The target is a RING-type E3 ubiquitin transferase from Hibiscus syriacus.

Target sequence: MQSQSGSVIPTWDVRETTALVPANESSVKKMLKRVRVEEEDEYEGSRKKRRVKGEECVTCLEEIEVGSTASQMPCFHSFHDHCINEWLKESHYCPLCRFEMPT

Starting binder sequence: GEIDIEVKDGVITAVMSGGPHFSKKQIIKALKKIKKNLSKDTRIVVKASEASKAAAEQFLALARFLRKRLLKSQ

A model of the two together, with the target as the first chain:
């Protein structure tokens, strides 16, 4: 009763994990695709202004450099290869959209 | 949706509302703020509306992954 007068939003502590399941290793090897990170141009008016899209890897918070190779999930979201492989050892979901890899 | 980060007394609270969809930029911005304020004794708490619950679980997993990597580098 007394605890109901406070917040109605569920609370999670980061040290408490939900039951996450690793992705199947053979499926990861088969389904991850390597893609080259390409520069894209942005325009101001009709003039080309600059390259604009830096891809950031959400798992390490660092840019994926233009011209380098990223690993792409079937949902088309991209990450550093080592980052997504380490992530999929703990979770079978895409870090961004929760696309499910086979377990 | 919206992600608000509050830092108080060694606790970082992420409040996620208006879900279920949050952009990549919102998620990265929030995680960077957590990274800036994180120490080994810092607690991370995620609060979420019902509509944001699945996204909050994902965000918690990302925050846990980030903490693990940062603690290893110390």
């Amino acid at each position: 009763m007394q605890s109901q007068s406070g917040s109605v939003i569920p609370t999670w502590d980061v040290r408490e994990t939900t039951a996450l399941v690793p992705a199947n290793e053979s499926s990861v090897k088969k389904m991850l695709k390597r893609v080259r990170v390409e520069e894209e141009d942005e325009y101001e008016g009709s003039r080309k202004k600059r390259r604009v899209k830096g891809e950031e890897c959400v798992t390490c918070l660092e840019e994926i450099e233009v011209g380098s190779t990223a690993s792409q999930m079937p949902c088309f979201h991209s990450f550093h290869d080592h980052c997504i492989n380490e992530w999929l050892k703990e979770s079978h979901y895409c870090p961004l959209c929760r696309f499910e890899m086979p377990t | 949706g919206e992600i608000d980060i509050e830092v108080k007394d060694g606790v970082i609270t992420a409040v996620m509302s208006g879900g279920p969809h949050f952009s990549k930029k919102q998620i990265i911005k929030a995680l960077k703020k957590i990274k800036k304020n994180l120490s080994k004794d810092t607690r991370i708490v995620v609060k979420a509306s019902e509509a944001s619950k699945a996204a909050a679980e994902q965000f918690l997993a990302l925050a846990r992954f980030l903490r693990k990597r940062l603690l290893k580098s110390q």

All structures and outcomes here come from computation, and none has been measured by experiment.

## Step 1: positions 31 and 61

Changing the binder's L to Q at position 31 and A to G at position 61 is predicted to spare affinity for the target. In helix 1, Q31 rests against target L61 just as the leucine does. In helix 2, A61 lies against target W87, whereas glycine, lacking the methyl group, only grazes W87 and T17. The parent, meaning the best design so far, remains the starting binder.

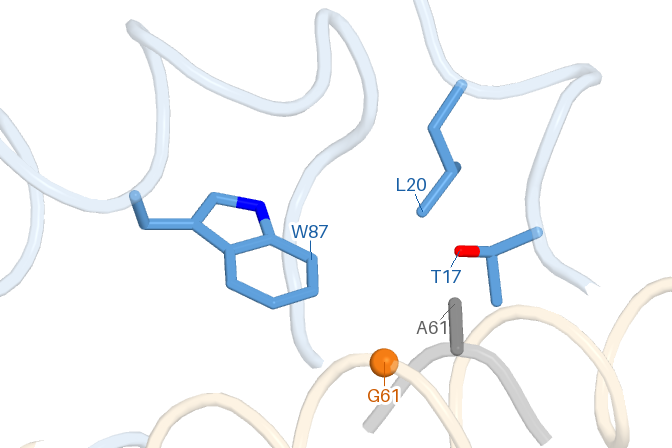
A to G at position 61 near target T17, L20 and W87, with the old side chain in gray, the new in orange and target residues in blue. Throughout, dashed lines are the polar contacts of just the one model drawn; the text counts only contacts that most of the models share.

## Step 2: positions 31 and 65

The variant with L to V at position 31 and F to E at position 65 shows a large predicted affinity loss. V31 still reaches target L61. In helix 2, F65 covers target T59, E86 and W87, but glutamate keeps only W87 and brings a negative charge close to target E90. Repulsion is a likely cause, although the valine may contribute. Both mutations are dropped.

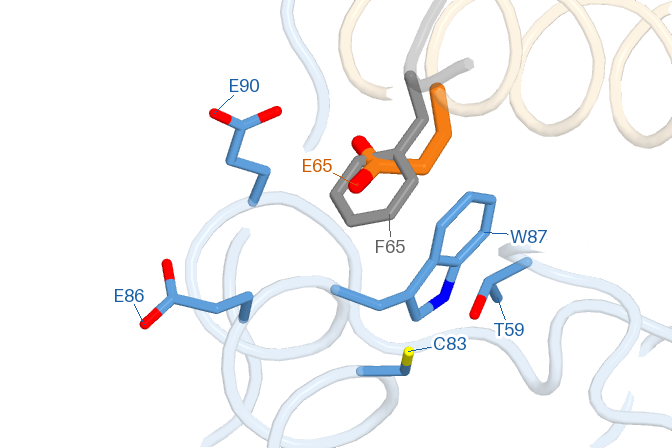
F to E at position 65, with target T59, E86, W87 and E90.

## Step 3: position 48

Following A to G at position 48, the complex is predicted to be about equally stable. This strand 3 residue loses its side-chain contact with target W12 but keeps its backbone hydrogen bond to target P10. Backbone pairing needs no side chain, which may explain the tolerance. The parent is unchanged.

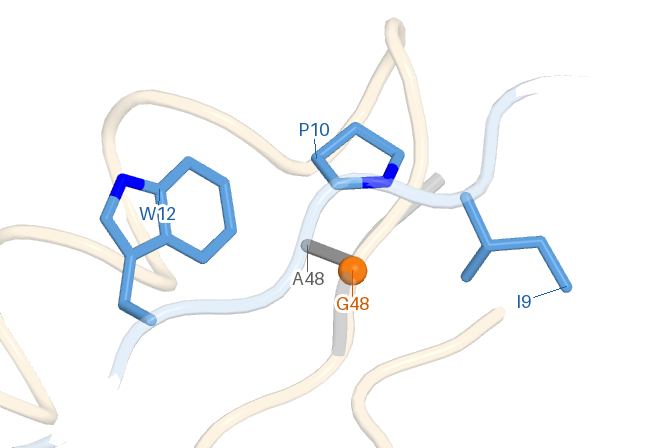
A to G at position 48, with target I9, P10 and W12.

## Step 4: position 60

The L to V mutation at position 60 is expected to leave affinity much as it is. Leucine in helix 2 touches target W12 and V14, while the shorter valine reaches only W12. Binder A63 now meets V14, perhaps making up the difference. The parent stays.

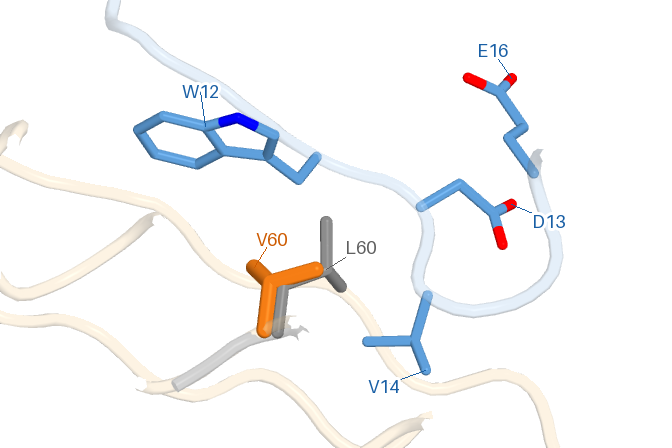
L to V at position 60, with target W12 and V14.

## Step 5: positions 38 and 54

Combining L to V at position 38 with A to P at position 54 gives roughly the parent's predicted affinity. Position 38 lies in a loop and has no lasting target contact in either form. In helix 2, A54 sits against target R98, which proline only brushes, so this small contact seems dispensable. Neither mutation is kept.

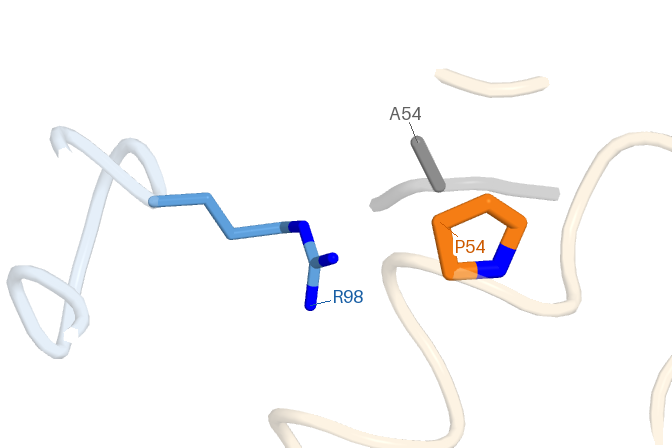
A to P at position 54, with target R98.

## Step 6: position 67

After R to K at position 67, the modelled complex is about as stable as before. R67 in helix 2 lies near the like charge of target R15, while lysine makes no consistent contact. Relieving that proximity might be expected to help, but binder K47, K53 and A54 also lose contacts, possibly offsetting any benefit. The parent stands.

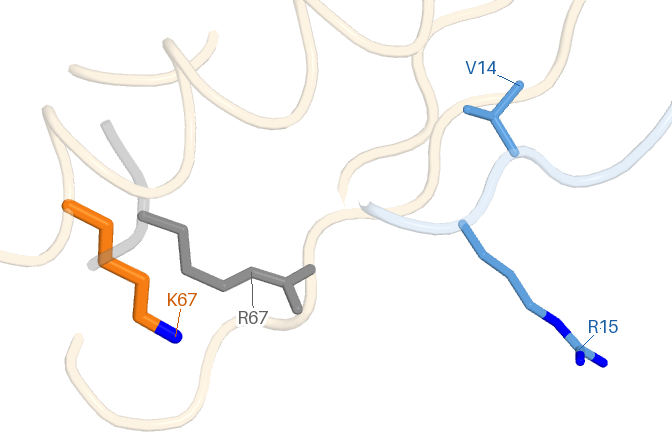
R to K at position 67, with target V14 and R15.

## Step 7: position 43

The R to M mutation at position 43 has little effect on predicted affinity. On strand 3, R43 forms a salt bridge with target D13 but also sits near the positive target R15. Uncharged methionine engages neither, so an attraction and a repulsion disappear together and may cancel. The mutation is not retained.

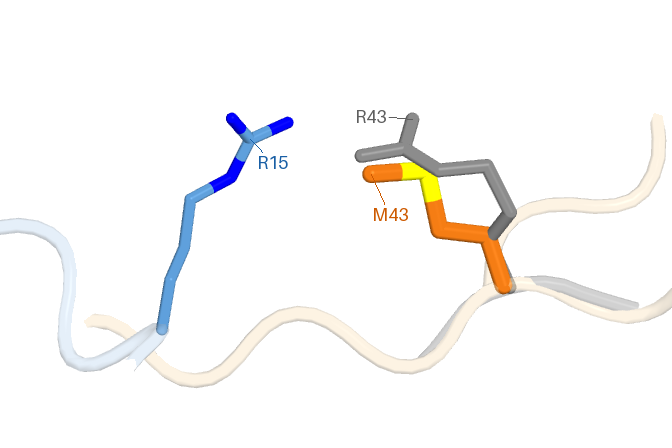
R to M at position 43 near target R15, with the old binder laid onto the new pose.

## Step 8: positions 35 and 65

With K to Q at position 35 and F to H at position 65, predicted affinity is on a par with the parent's. Q35 in helix 1 preserves the contact with target L61. H65 gives up target T59 and E86 but stays against W87. Glutamate in step 2 loses the same contacts, so histidine plausibly fares better because it offers a ring and no negative charge. The parent is unchanged.

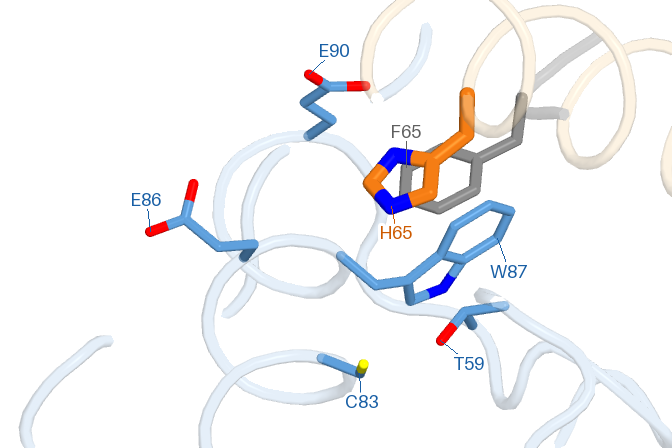
F to H at position 65, with target T59, E86, W87 and E90.

## Step 9: positions 31 and 62

Following L to K at position 31 and L to F at position 62, the complex is predicted to be less stable. K31 keeps target L61, adds V58 and hydrogen-bonds to the P95 backbone. In helix 2, L62 fits against target V58, T59 and W87, whereas phenylalanine keeps W87 and trades the others for L61. Binder K24 and I28 also lose their contacts with target E55 or E56. The larger side chains may displace helix 1, but neither can be blamed alone, and both are discarded.

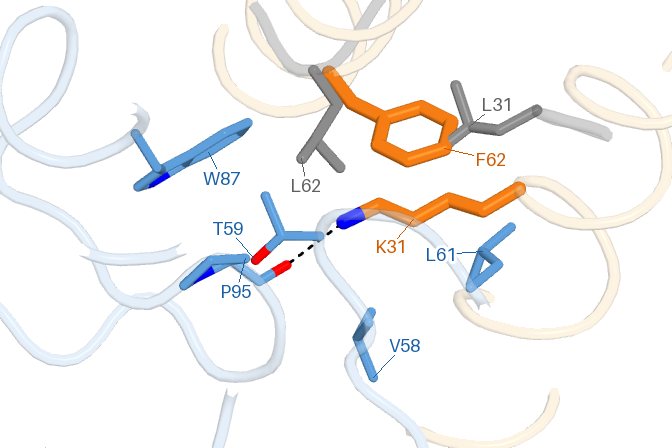
L to F at position 62 and L to K at position 31, with target V58, T59, L61, W87 and P95.

## Step 10: position 64

The R to P mutation at position 64 compromises predicted affinity. Arginine touches target T17 and forms a salt bridge with E90. Proline contacts target V14 and T17 but cannot pair with the acid. It also lacks the amide hydrogen that a helix needs, and distortion of helix 2 could explain why binder L62 loses target V58. The parent keeps its arginine.

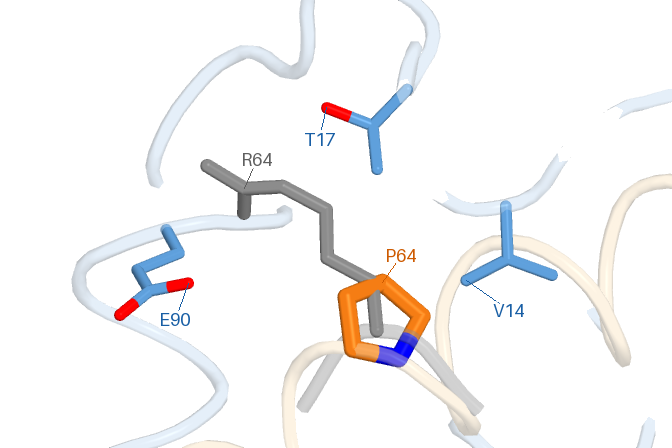
R to P at position 64, with target V14, T17 and E90.

## Step 11: positions 18 and 47

The variant carrying G to E at position 18 and K to E at position 47 roughly matches the parent in predicted affinity. Loop position 18 stays clear of the target. On strand 3, glutamate lies against target I9 and T11 as lysine does, suggesting that the lysine's charge contributes little. Neither mutation is carried forward.

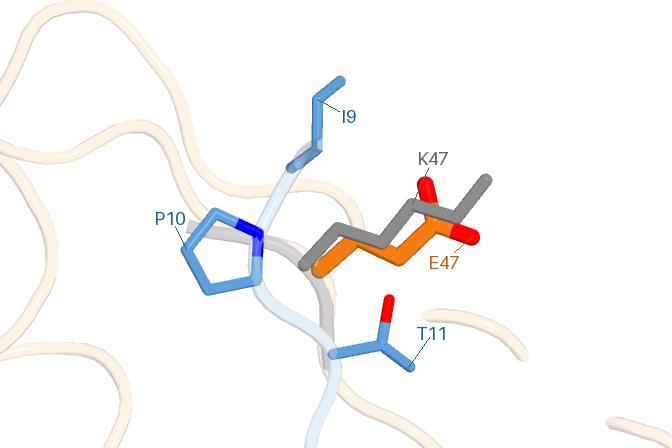
K to E at position 47, with target I9 and T11.

## Step 12: positions 47 and 68

Following K to R at position 47 and K to R at position 68, the complex is predicted to be more stable. Where K47 simply touches target I9 and T11, R47 lies along T11, W12 and D13, hydrogen-bonds to the side chain and backbone of T11, and forms a salt bridge with D13. Arginine's broad guanidinium group suits such a network. In helix 2, R68 keeps the lysine's salt bridge to target E90, and binder R64 gains one to target E16. The contacts point toward position 47, but the mutations are not tested separately. This variant becomes the parent.

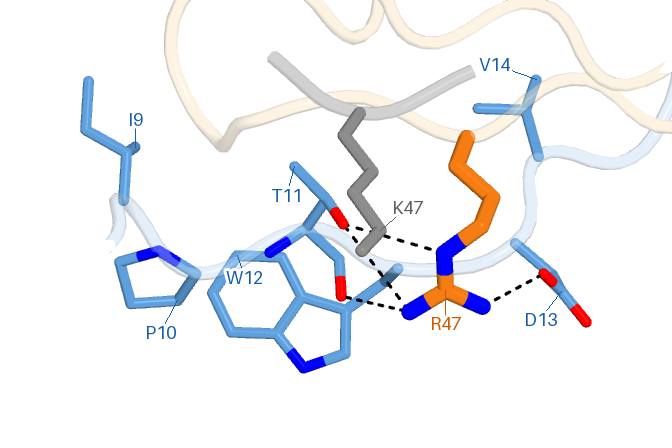
K to R at position 47, with target I9, T11, W12 and D13.

## Step 13: position 50

The E to D mutation at position 50 is predicted to spare affinity. Glutamate in helix 2 has no stable partner on the target, while aspartate accepts a hydrogen bond from target W12. An exposed hydrogen bond competes with water, which may be why it adds so little. The step 12 design remains the parent.

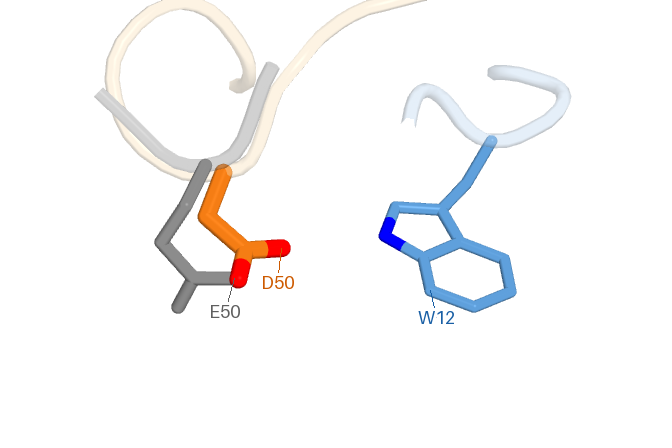
E to D at position 50, with target W12.

## Step 14: position 58

The variant with Q to N at position 58 shows a gain in predicted affinity. Both amides hydrogen-bond from helix 2 to the backbone of target C94 and P95, and both touch R98. Asparagine gives up the packing against P95, but binder A54 gains a backbone hydrogen bond to R98. The shorter side chain may draw the helix closer to this target loop while preserving the polar contacts. N58 joins R47 and R68 in the new parent.

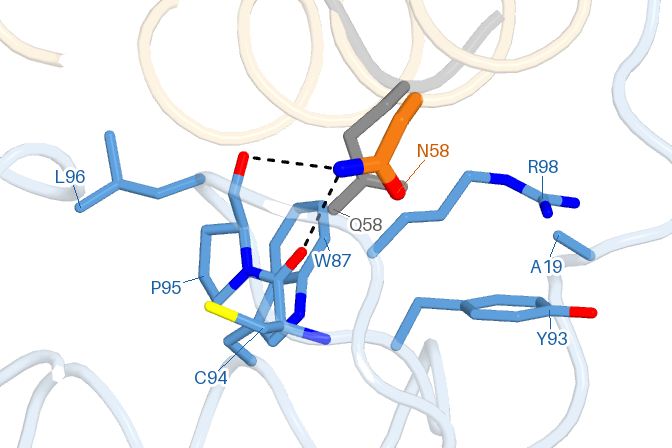
Q to N at position 58, with target C94, P95 and R98.

## Step 15: positions 22 and 53

After F to P at position 22 and K to R at position 53, the complex is expected to be about equally stable. Neither the loop position 22 nor position 53 in helix 2 holds a target contact before or after. Binder K24 loses its hydrogen bond to the target E56 backbone at no evident cost. The parent stays.

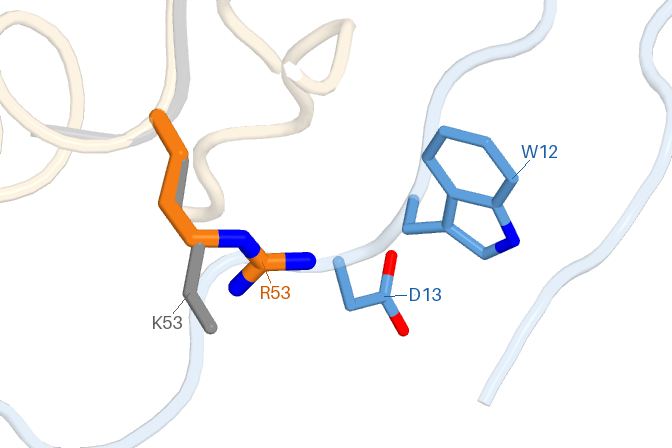
K to R at position 53, with target W12 and D13.

## Step 16: positions 58 and 66

Changing N to D at position 58 and L to N at position 66 severely compromises predicted affinity. Aspartate gains a salt bridge with target R98 but loses the hydrogen bonds to the C94 and P95 backbone, as expected of a group that cannot donate to carbonyls. Binder A54 also loses R98. Further along helix 2, L66 covers target C60 and L61, while polar asparagine keeps only L61. Either mutation could be costly, and both are dropped.

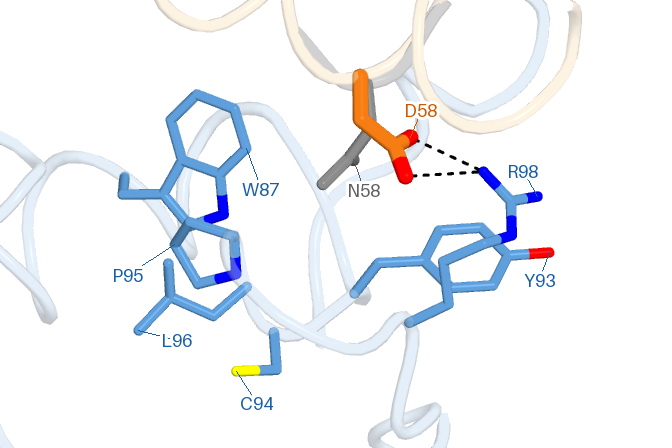
N to D at position 58, with target C94, P95 and R98.

## Step 17: position 32

With K to R at position 32, predicted affinity is essentially level. Both side chains reach from helix 1 to form a salt bridge with target E56, so either positive group appears to serve. The parent keeps its lysine.

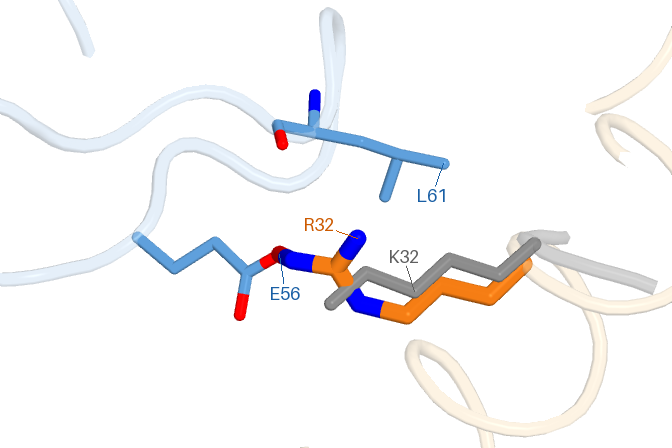
K to R at position 32, with target E56 and L61.

## Step 18: position 53

Following K to R at position 53, this time alone, the modelled complex is about equally stable. Neither side chain settles against the target, in agreement with step 15. The parent is unchanged.

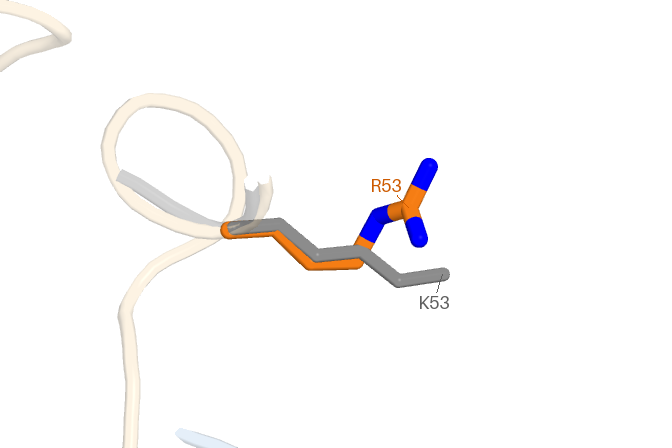
K to R at position 53, with no target residue close enough to be drawn.

## Step 19: positions 65 and 69

The mutations F to L at position 65 and R to M at position 69 together lower predicted affinity. In this parent, F65 spans target T59, E86, W87 and E90, while leucine keeps only T59 and W87. R69, a helical turn away, skims target T59, C60, H82 and C83, and methionine settles against C60 and C83. Loss of the aromatic ring would fit steps 2 and 8, though the methionine may share the blame. Neither is kept.

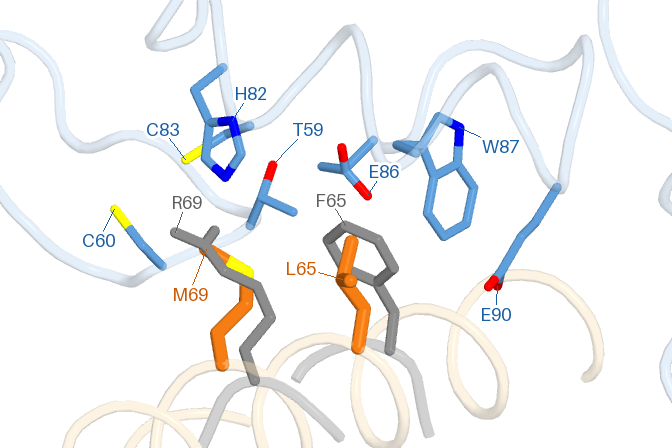
F to L at position 65 and R to M at position 69, with target T59, C60, C83, E86, W87 and E90.

## What the target wants

The best design is that of step 14, which carries R47, N58 and R68 and is predicted to bind more strongly than the starting binder.

Final binder sequence: GEIDIEVKDGVITAVMSGGPHFSKKQIIKALKKIKKNLSKDTRIVVRASEASKAAAENFLALARFLRRRLLKSQ

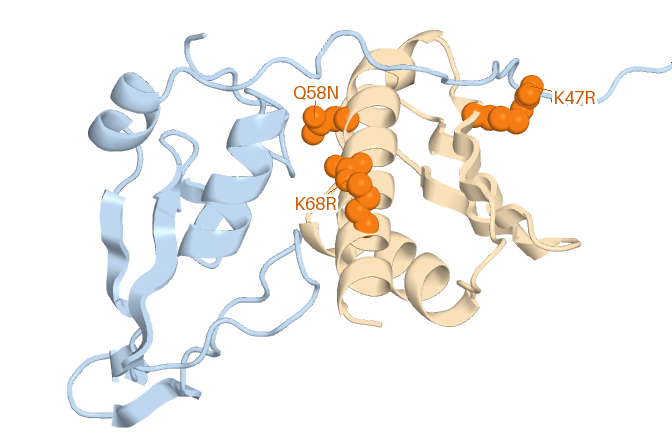
The final complex, with the target in pale blue, the binder in pale orange and side chains that differ from the start as orange spheres.

The predictions favor a nonpolar core over target V58, T59, C60, L61 and W87, supplied by binder I28, L31, A61, L62, F65 and L66. An aromatic ring seems to suit position 65, and leucine positions 62 and 66, although these inferences rest on paired mutations. At position 58 they favor a short, neutral amide that can donate hydrogen bonds to the backbone of target C94 and P95.

Around that core, the models pair positive side chains with target acids: position 32 with E56, 35 with E62, 68 with E90, and 47, preferably arginine, with D13. Strand 3 adds backbone pairing. In the final model, binder V46 and A48 bond to target V14 and W12, having shifted from W12 and P10 at the start.

The predictions disfavor proline at position 64 and, less certainly, acids at 58 or 65, lysine at 31 combined with a bulky ring at 62, and a polar residue at 66. An added salt bridge or hydrogen bond is not enough in itself, and the changes that improve the models build on contacts the binder already makes.